# Mutations in a minibinder against a Vibrio phage tail assembly protein

The target is a phage tail assembly protein from Vibrio.

Target sequence: MTTDHLEQTFTLLKPLETISTVTVKPLSRESSLEIEPKGETFQQAEKEALVMASTGLNQEELDALSNPDWLTLYEASYHFYNQTGYQLVDSEQPETDTTVTLFFSGERQVEFELPTLKLTKMADKINDDIKRACFILANLTGLEEDEIMRLPLPDYRSLVVAATHFLTKPAVYFQ

Starting binder sequence: SRITASLLGLKPEQFERYKARILERFPDEFRAFARRHGLDRPEQLDNAVLLFIAKYRGSGSPIAEVFR

The two are predicted to dock like this:
Amino acid sequence: MTTDHLEQTFTLLKPLETISTVTVKPLSRESSLEIEPKGETFQQAEKEALVMASTGLNQEELDALSNPDWLTLYEASYHFYNQTGYQLVDSEQPETDTTVTLFFSGERQVEFELPTLKLTKMADKINDDIKRACFILANLTGLEEDEIMRLPLPDYRSLVVAATHFLTKPAVYFQ
Amino acid sequence: SRITASLLGLKPEQFERYKARILERFPDEFRAFARRHGLDRPEQLDNAVLLFIAKYRGSGSPIAEVFR
Repeated sequence: MTTDHLEQTFTLLKPLETISTVTVKPLSRESSLEIEPKGETFQQAEKEALVMASTGLNQEELDALSNPDWLTLYEASYHFYNQTGYQLVDSEQPETDTTVTLFFSGERQVEFELPTLKLTKMADKINDDIKRACFILANLTGLEEDEIMRLPLPDYRSLVVAATHFLTKPAVYFQ
Repeated sequence: SRITASLLGLKPEQFERYKARILERFPDEFRAFARRHGLDRPEQLDNAVLLFIAKYRGSGSPIAEVFR
């Protein structure tokens, strides 16, 4: 079993005082909620927060990076932030399967229950977007809500994509 | 639906912006996608858009540029 997709390690073009390599890892779903853009796109401060959360660098270390090293670390951090587990391993996510593979969680397989109308009605009464999403996913997967929040973000996104298929398509398009 | 959009983390104005960009910049690809998934009736348009976003956001396809 390969784990080379779980993180990326870079040798800095210009080493920092005590650091010559930096490892980039995805955030958890929970951590990602502190990094959402306030506007249409990330502002510089939000990009810096993303890289610090993804690498463990503090602000002083971040400010000392050469610009090429900064660009490298930001691009890798954003890559992990923006993609599903399937996308990050260059695999096609099945569109009709009820099983989702969590490539960032030991390749654990999660089996979806199909959403019922009752579930969607209950979800519609929850005002908080984050709680609503977590409620839906917990009911479809059998995972606890805190377990969902602790998922690596790419795996969380894979679950969302799967749920979207079941929430939009009529039954004839599933096996 | 509103439930599906919120699951994808889309605010209403963001959804409308992406929908407009998809229909303007990739109408043929979208139409083929909607037909393939059985979401090609007018009343299914928003669900087809939501699924298209779920498929292509974060992908390596040129379509992903719509979501930047």

All structures and binding outcomes described here are computed predictions, not measurements.

## Round 1: R2K and L7E

R2K with L7E is predicted to diminish binding greatly, leaving no reliable placement for the binder. In the starting design, R2 forms a salt bridge with target D124, and L7 rests against target A133, L137 and V160. Lysine keeps the positive charge, so burying glutamate in that hydrophobic patch is the likelier problem.

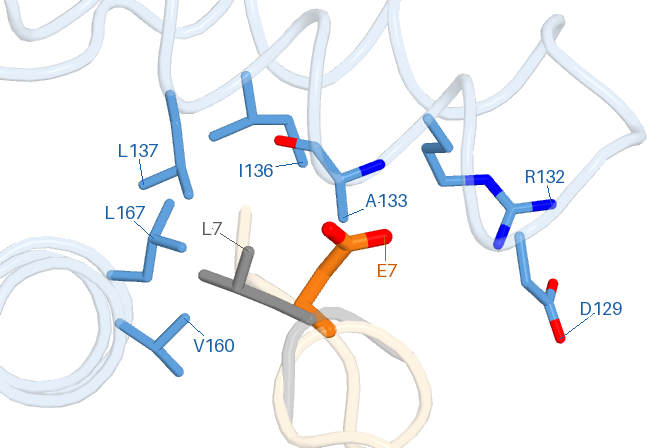
L7E overlaid on the earlier pose, with the old side chain gray, the new one orange and target residues, including A133, L137 and V160, blue. Here and below, any dashes link polar atoms that lie close in one sampled model; the discussion ignores those that don't recur across predictions.

## Round 2: H37R and A54Q

With H37R and A54Q, the modelled interaction gets much weaker. In helix 3, H37 hydrogen-bonds to target K169; arginine pairs with target E95 but puts a positive charge beside that lysine. In helix 4, Q54 adds a hydrogen bond to target T164 and reaches V161, while binder L7 and L8 lose hydrophobic contacts. Repulsion or crowding could be responsible.

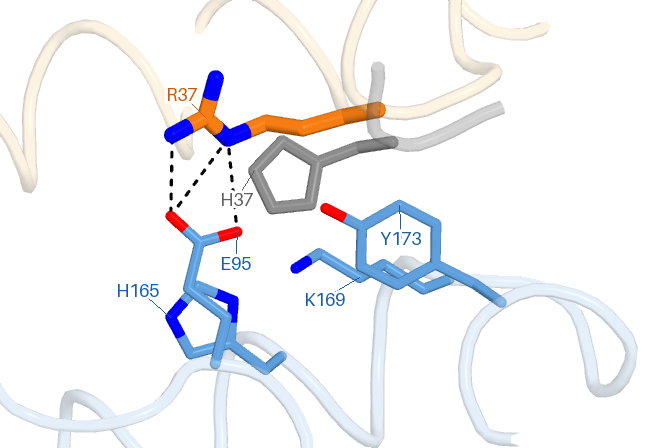
H37R with target E95, H165, K169 and Y173.

## Round 3: L51A and R68P

L51A and R68P are predicted to stabilize the complex, and both enter the running best. Alanine gives up most of the packing of L51 against target T164, H165 and K169. At the binder's C terminus, proline settles against target E40 and T41, whereas arginine only grazes the surface. Either this new packing or relief of crowding on helix 4 may help.

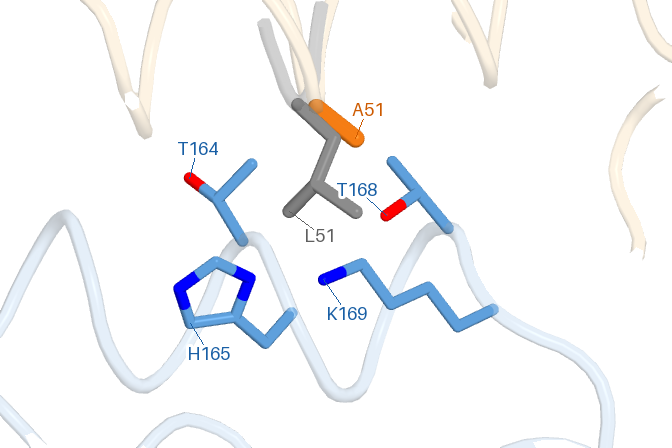
L51A beside target T164, H165, T168 and K169.

## Round 4: F33M and H37S

Adding F33M and H37S gives a better predicted binder, which becomes the running best. Binder position 33 has no stable target contact in either form. S37 lacks the histidine's hydrogen bonds to target K169 and Y173 but still lies against both. A small side chain may fit better here, although an indirect effect of methionine is also possible.

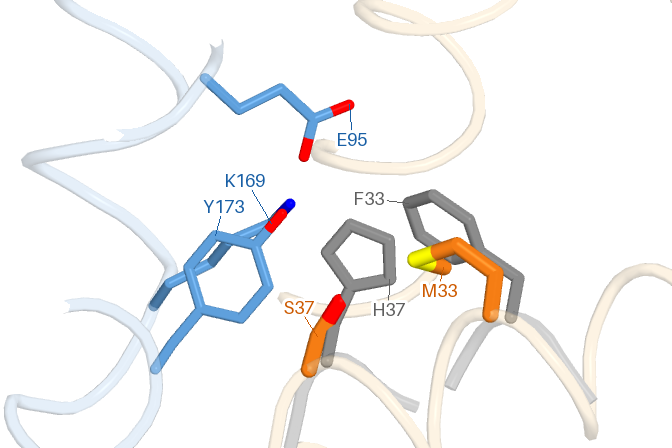
H37S and F33M with target E95, K169 and Y173.

## Round 5: R21N and R57L

The R21N, R57L variant is predicted to bind far more weakly. Helix 2 loses the salt bridge from R21 to target E40, and binder P68 comes away from target E40 and T41. Leucine at loop position 57 fails to keep the backbone hydrogen bond to target Q87. Both polar links plausibly matter.

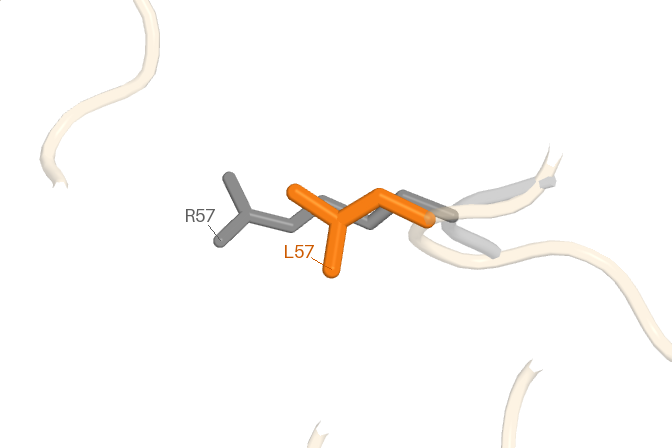
R57L, with no target residue near enough to be drawn.

## Round 6: L8F and G58D

L8F and G58D are predicted to destabilize the complex severely, and no dependable pose emerges. In the running best, L8 brushes target V160 and T164, and G58 makes a backbone hydrogen bond to target Q83. The ring may not fit, or the loop may need glycine's flexibility.

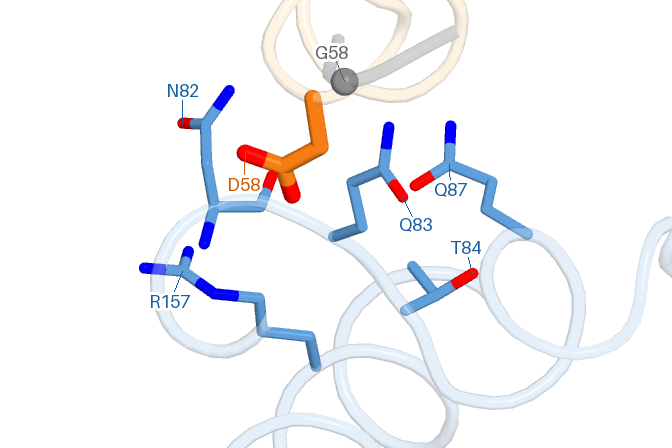
G58D near target N82, Q83, Q87 and R157.

## Round 7: G38D and R57F

G38D with R57F yields a much poorer predicted binder. D38 loses the glycine's faint contact with target P170, and F57, like leucine before it, loses the hydrogen bond to target Q87. The binder also shifts, pulling its S37 and L39 off target K169, which suggests that one or both loops help set its position.

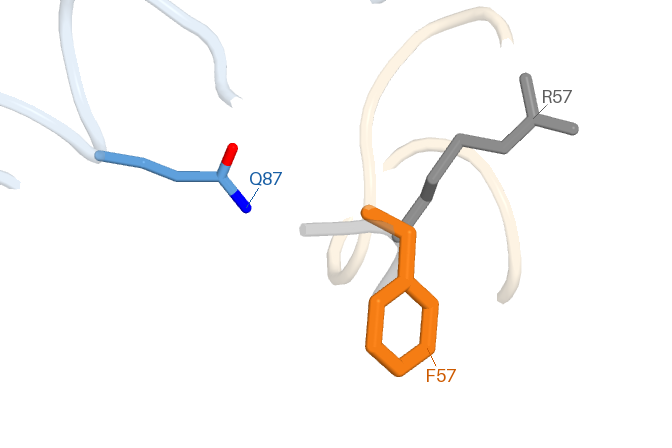
R57F beside target Q87.

## Round 8: R17N and N47L

R17N and N47L are predicted to diminish binding sharply. The mutations replace an arginine paired with target E40 and a helix 4 asparagine lying against target T168. Losing the charge may contribute, but the variant's pose is too uncertain to show the cause.

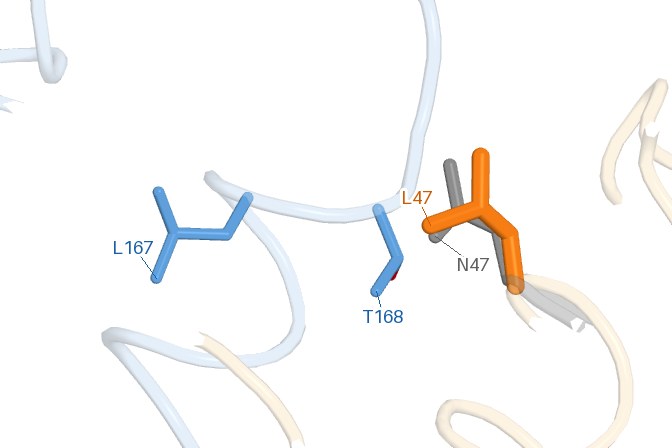
N47L with target L167 and T168.

## Round 9: T4V and S37H

After T4V and S37H, the modelled interaction gets weaker. In helix 1, valine keeps the threonine's contact with target T164 and adds L167 and T168, while histidine restores the hydrogen bond to target K169. These gains do not explain the result, though binder I3 and L50 lose packing elsewhere.

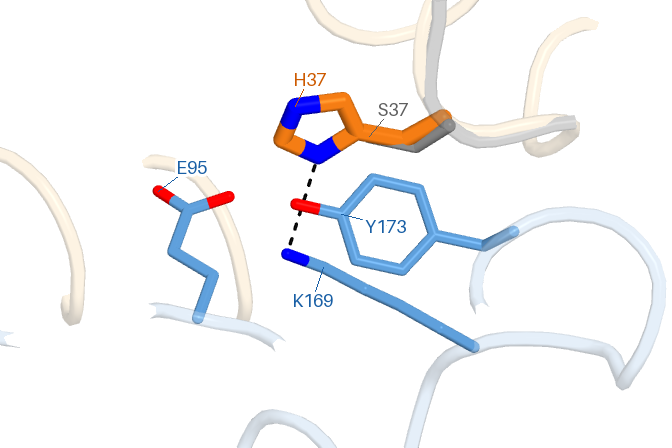
S37H near target E95, K169 and Y173.

## Round 10: T4V and A5L

T4V paired with A5L is predicted to boost binding, and both join the running best. V4 again covers target T164, L167 and T168, a surface offering methyl groups to a nonpolar partner. Binder position 5 has no lasting target contact before or after, while R2 gains a hydrogen bond to the backbone of target I126. The contrast with round 9 implies that S37H hurts, A5L helps, or both; the valine's own share is not isolated.

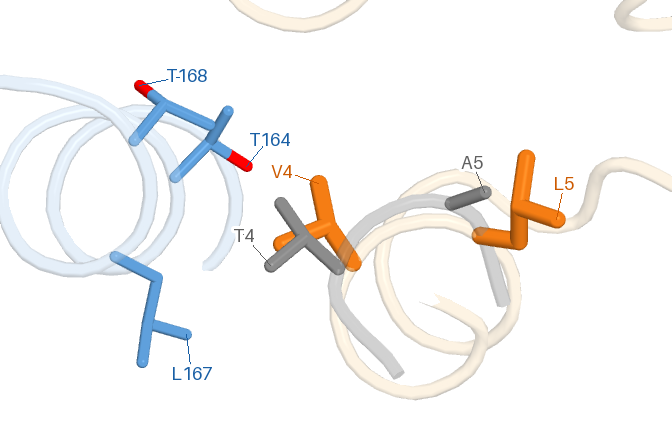
T4V and A5L with target T164, L167 and T168.

## Round 11: S37E and A51L

S37E and A51L are predicted to destabilize the complex. E37 forms a salt bridge with target K169 but approaches the like-charged E95. The restored L51 presses against target H165 and K169, while binder V4 and L39 lose some packing. As in rounds 3 and 4, smaller residues seem to suit this region.

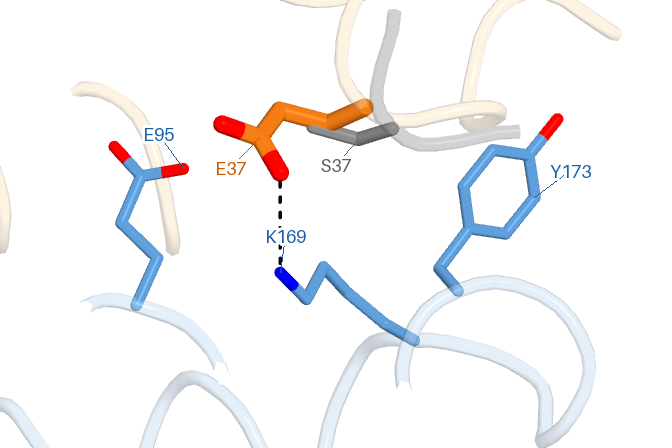
S37E with target E95, K169 and Y173.

## Round 12: L7Y and R36Q

With L7Y and R36Q, the design is predicted to bind much more weakly. Y7 keeps the leucine's partners and also reaches target A163 and L167, while position 36 only skims target Y173 either way. The contacts do not explain the drop; a bulky ring with a hydroxyl may be costly to bury.

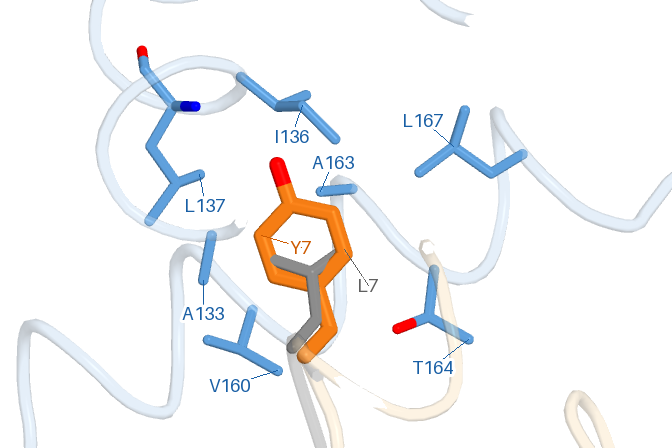
L7Y among target A133, I136, L137, V160, A163 and L167.

## Round 13: K55Y and G58L

K55Y and G58L make the modelled interaction far weaker. Tyrosine touches target E95 but cannot replace the lysine's salt bridge. L58 packs against target N82, T84 and R157, and its backbone hydrogen bond moves from target Q83 to Q87, which binder R57 releases. The added packing apparently fails to compensate for the disturbed polar contacts.

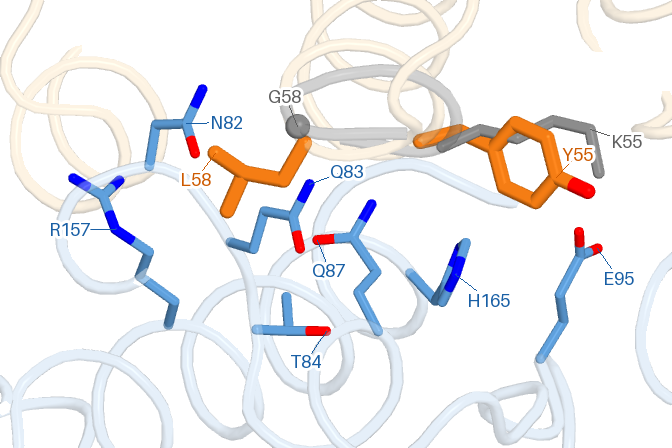
G58L and K55Y with target Q83, Q87, E95 and R157.

## Round 14: V4R and P68R

V4R with P68R gives a far poorer predicted binder. R4 hydrogen-bonds to the backbone of target L167 but abandons T164 and T168, and R68 loses the proline's hold on target E40 and T41. Long, charged side chains seem to be poor substitutes for compact ones at one or both sites.

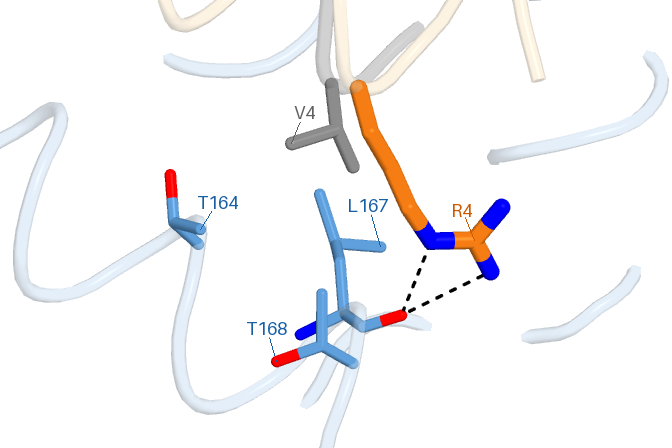
V4R beside target T164, L167 and T168.

## Round 15: R21M and K55I

R21M and K55I are predicted to diminish binding. The salt bridges to target E40 and E95 both disappear: M21 finds no regular partner, and I55 merely rests against target E95 and H165. Nonpolar residues probably serve these acidic sites less well.

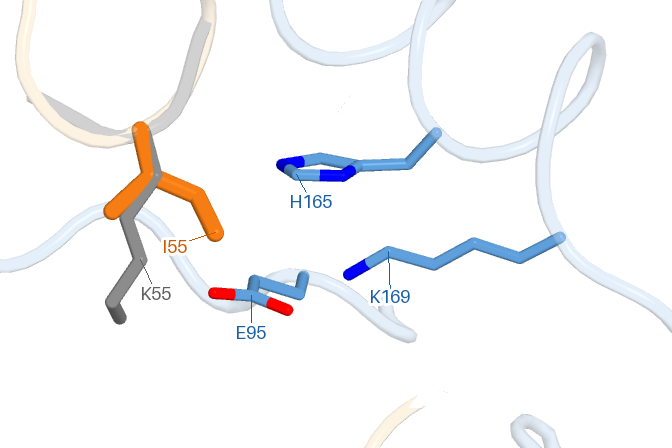
K55I near target E95, H165 and K169.

## Round 16: R21M and S59A

The R21M, S59A variant is predicted to bind more weakly. Loop position 59 stays in marginal contact with target Q87. Target E40 again loses its salt bridge to binder position 21 and its contact with binder P68, making R21M the likelier cause despite new packing from binder R17.

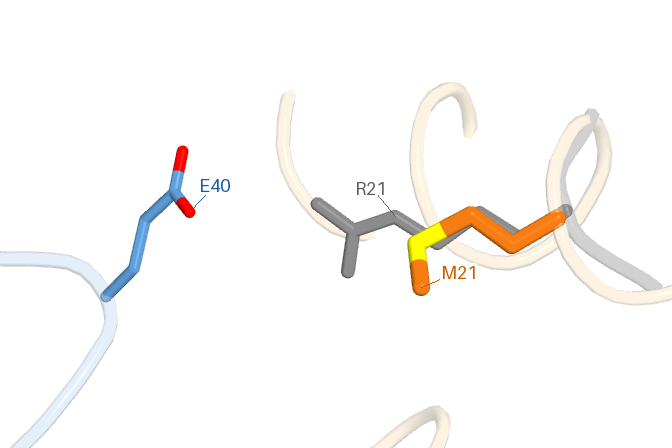
R21M with target E40.

## Round 17: G38I and G58L

G38I and G58L are predicted to destabilize the complex greatly. I38 loses the light contact with target P170, and its binder neighbours S37 and L39 lose packing. L58 again switches its backbone hydrogen bond from target Q83 to Q87. Branched side chains may distort loop shapes that glycine permits.

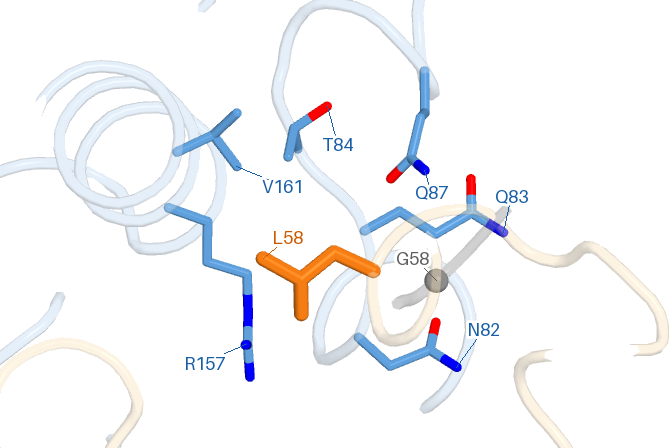
G58L among target Q83, T84, Q87 and R157.

## The final design

The best design overall comes from round 10 and carries T4V, A5L, F33M, H37S, L51A and R68P. It is predicted to bind far more tightly than the starting design, through a confidently modelled interface.

Final binder sequence: SRIVLSLLGLKPEQFERYKARILERFPDEFRAMARRSGLDRPEQLDNAVLAFIAKYRGSGSPIAEVFP

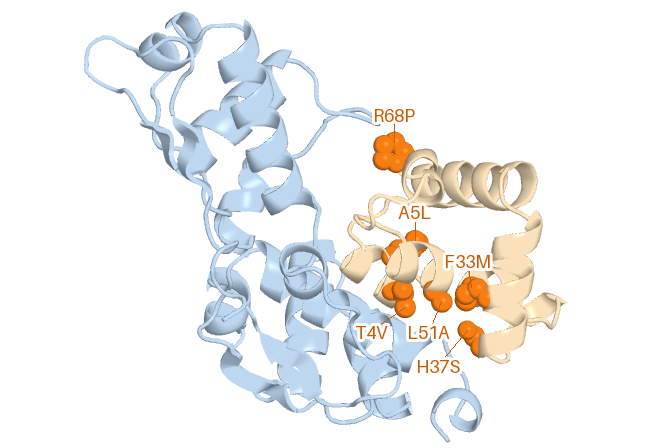
The final complex, with the target pale blue, the binder pale orange and side chains that differ from the start as orange spheres.

## What this target wants from a binder

Because the mutations come in pairs, preferences at single positions are inferences. On binder helix 1, the predictions favor moderately sized aliphatic residues: L7 against target A133, I136, L137 and V160, V4 against target T164, L167 and T168, and the unvaried I3 against target T120, A123 and I136.

Around this patch they favor positive charges facing acidic residues, with binder R2, R21 and K55 paired to target D124, E40 and E95 respectively. Near target K169 they favor small residues, binder S37 and A51, alongside the packing of L39. They also favor a terminal proline against target E40 and T41, and loops that retain G38, R57 and G58, the last two making backbone hydrogen bonds to target Q87 and Q83.

The predictions disfavor charged or aromatic residues at binder position 7, arginine at 4, larger or charged residues at 37, loss of charge at 21 or 55, and replacement of those loop residues. Extra contacts alone are a poor guide, since several bulkier variants touch more target residues yet are predicted to bind more weakly.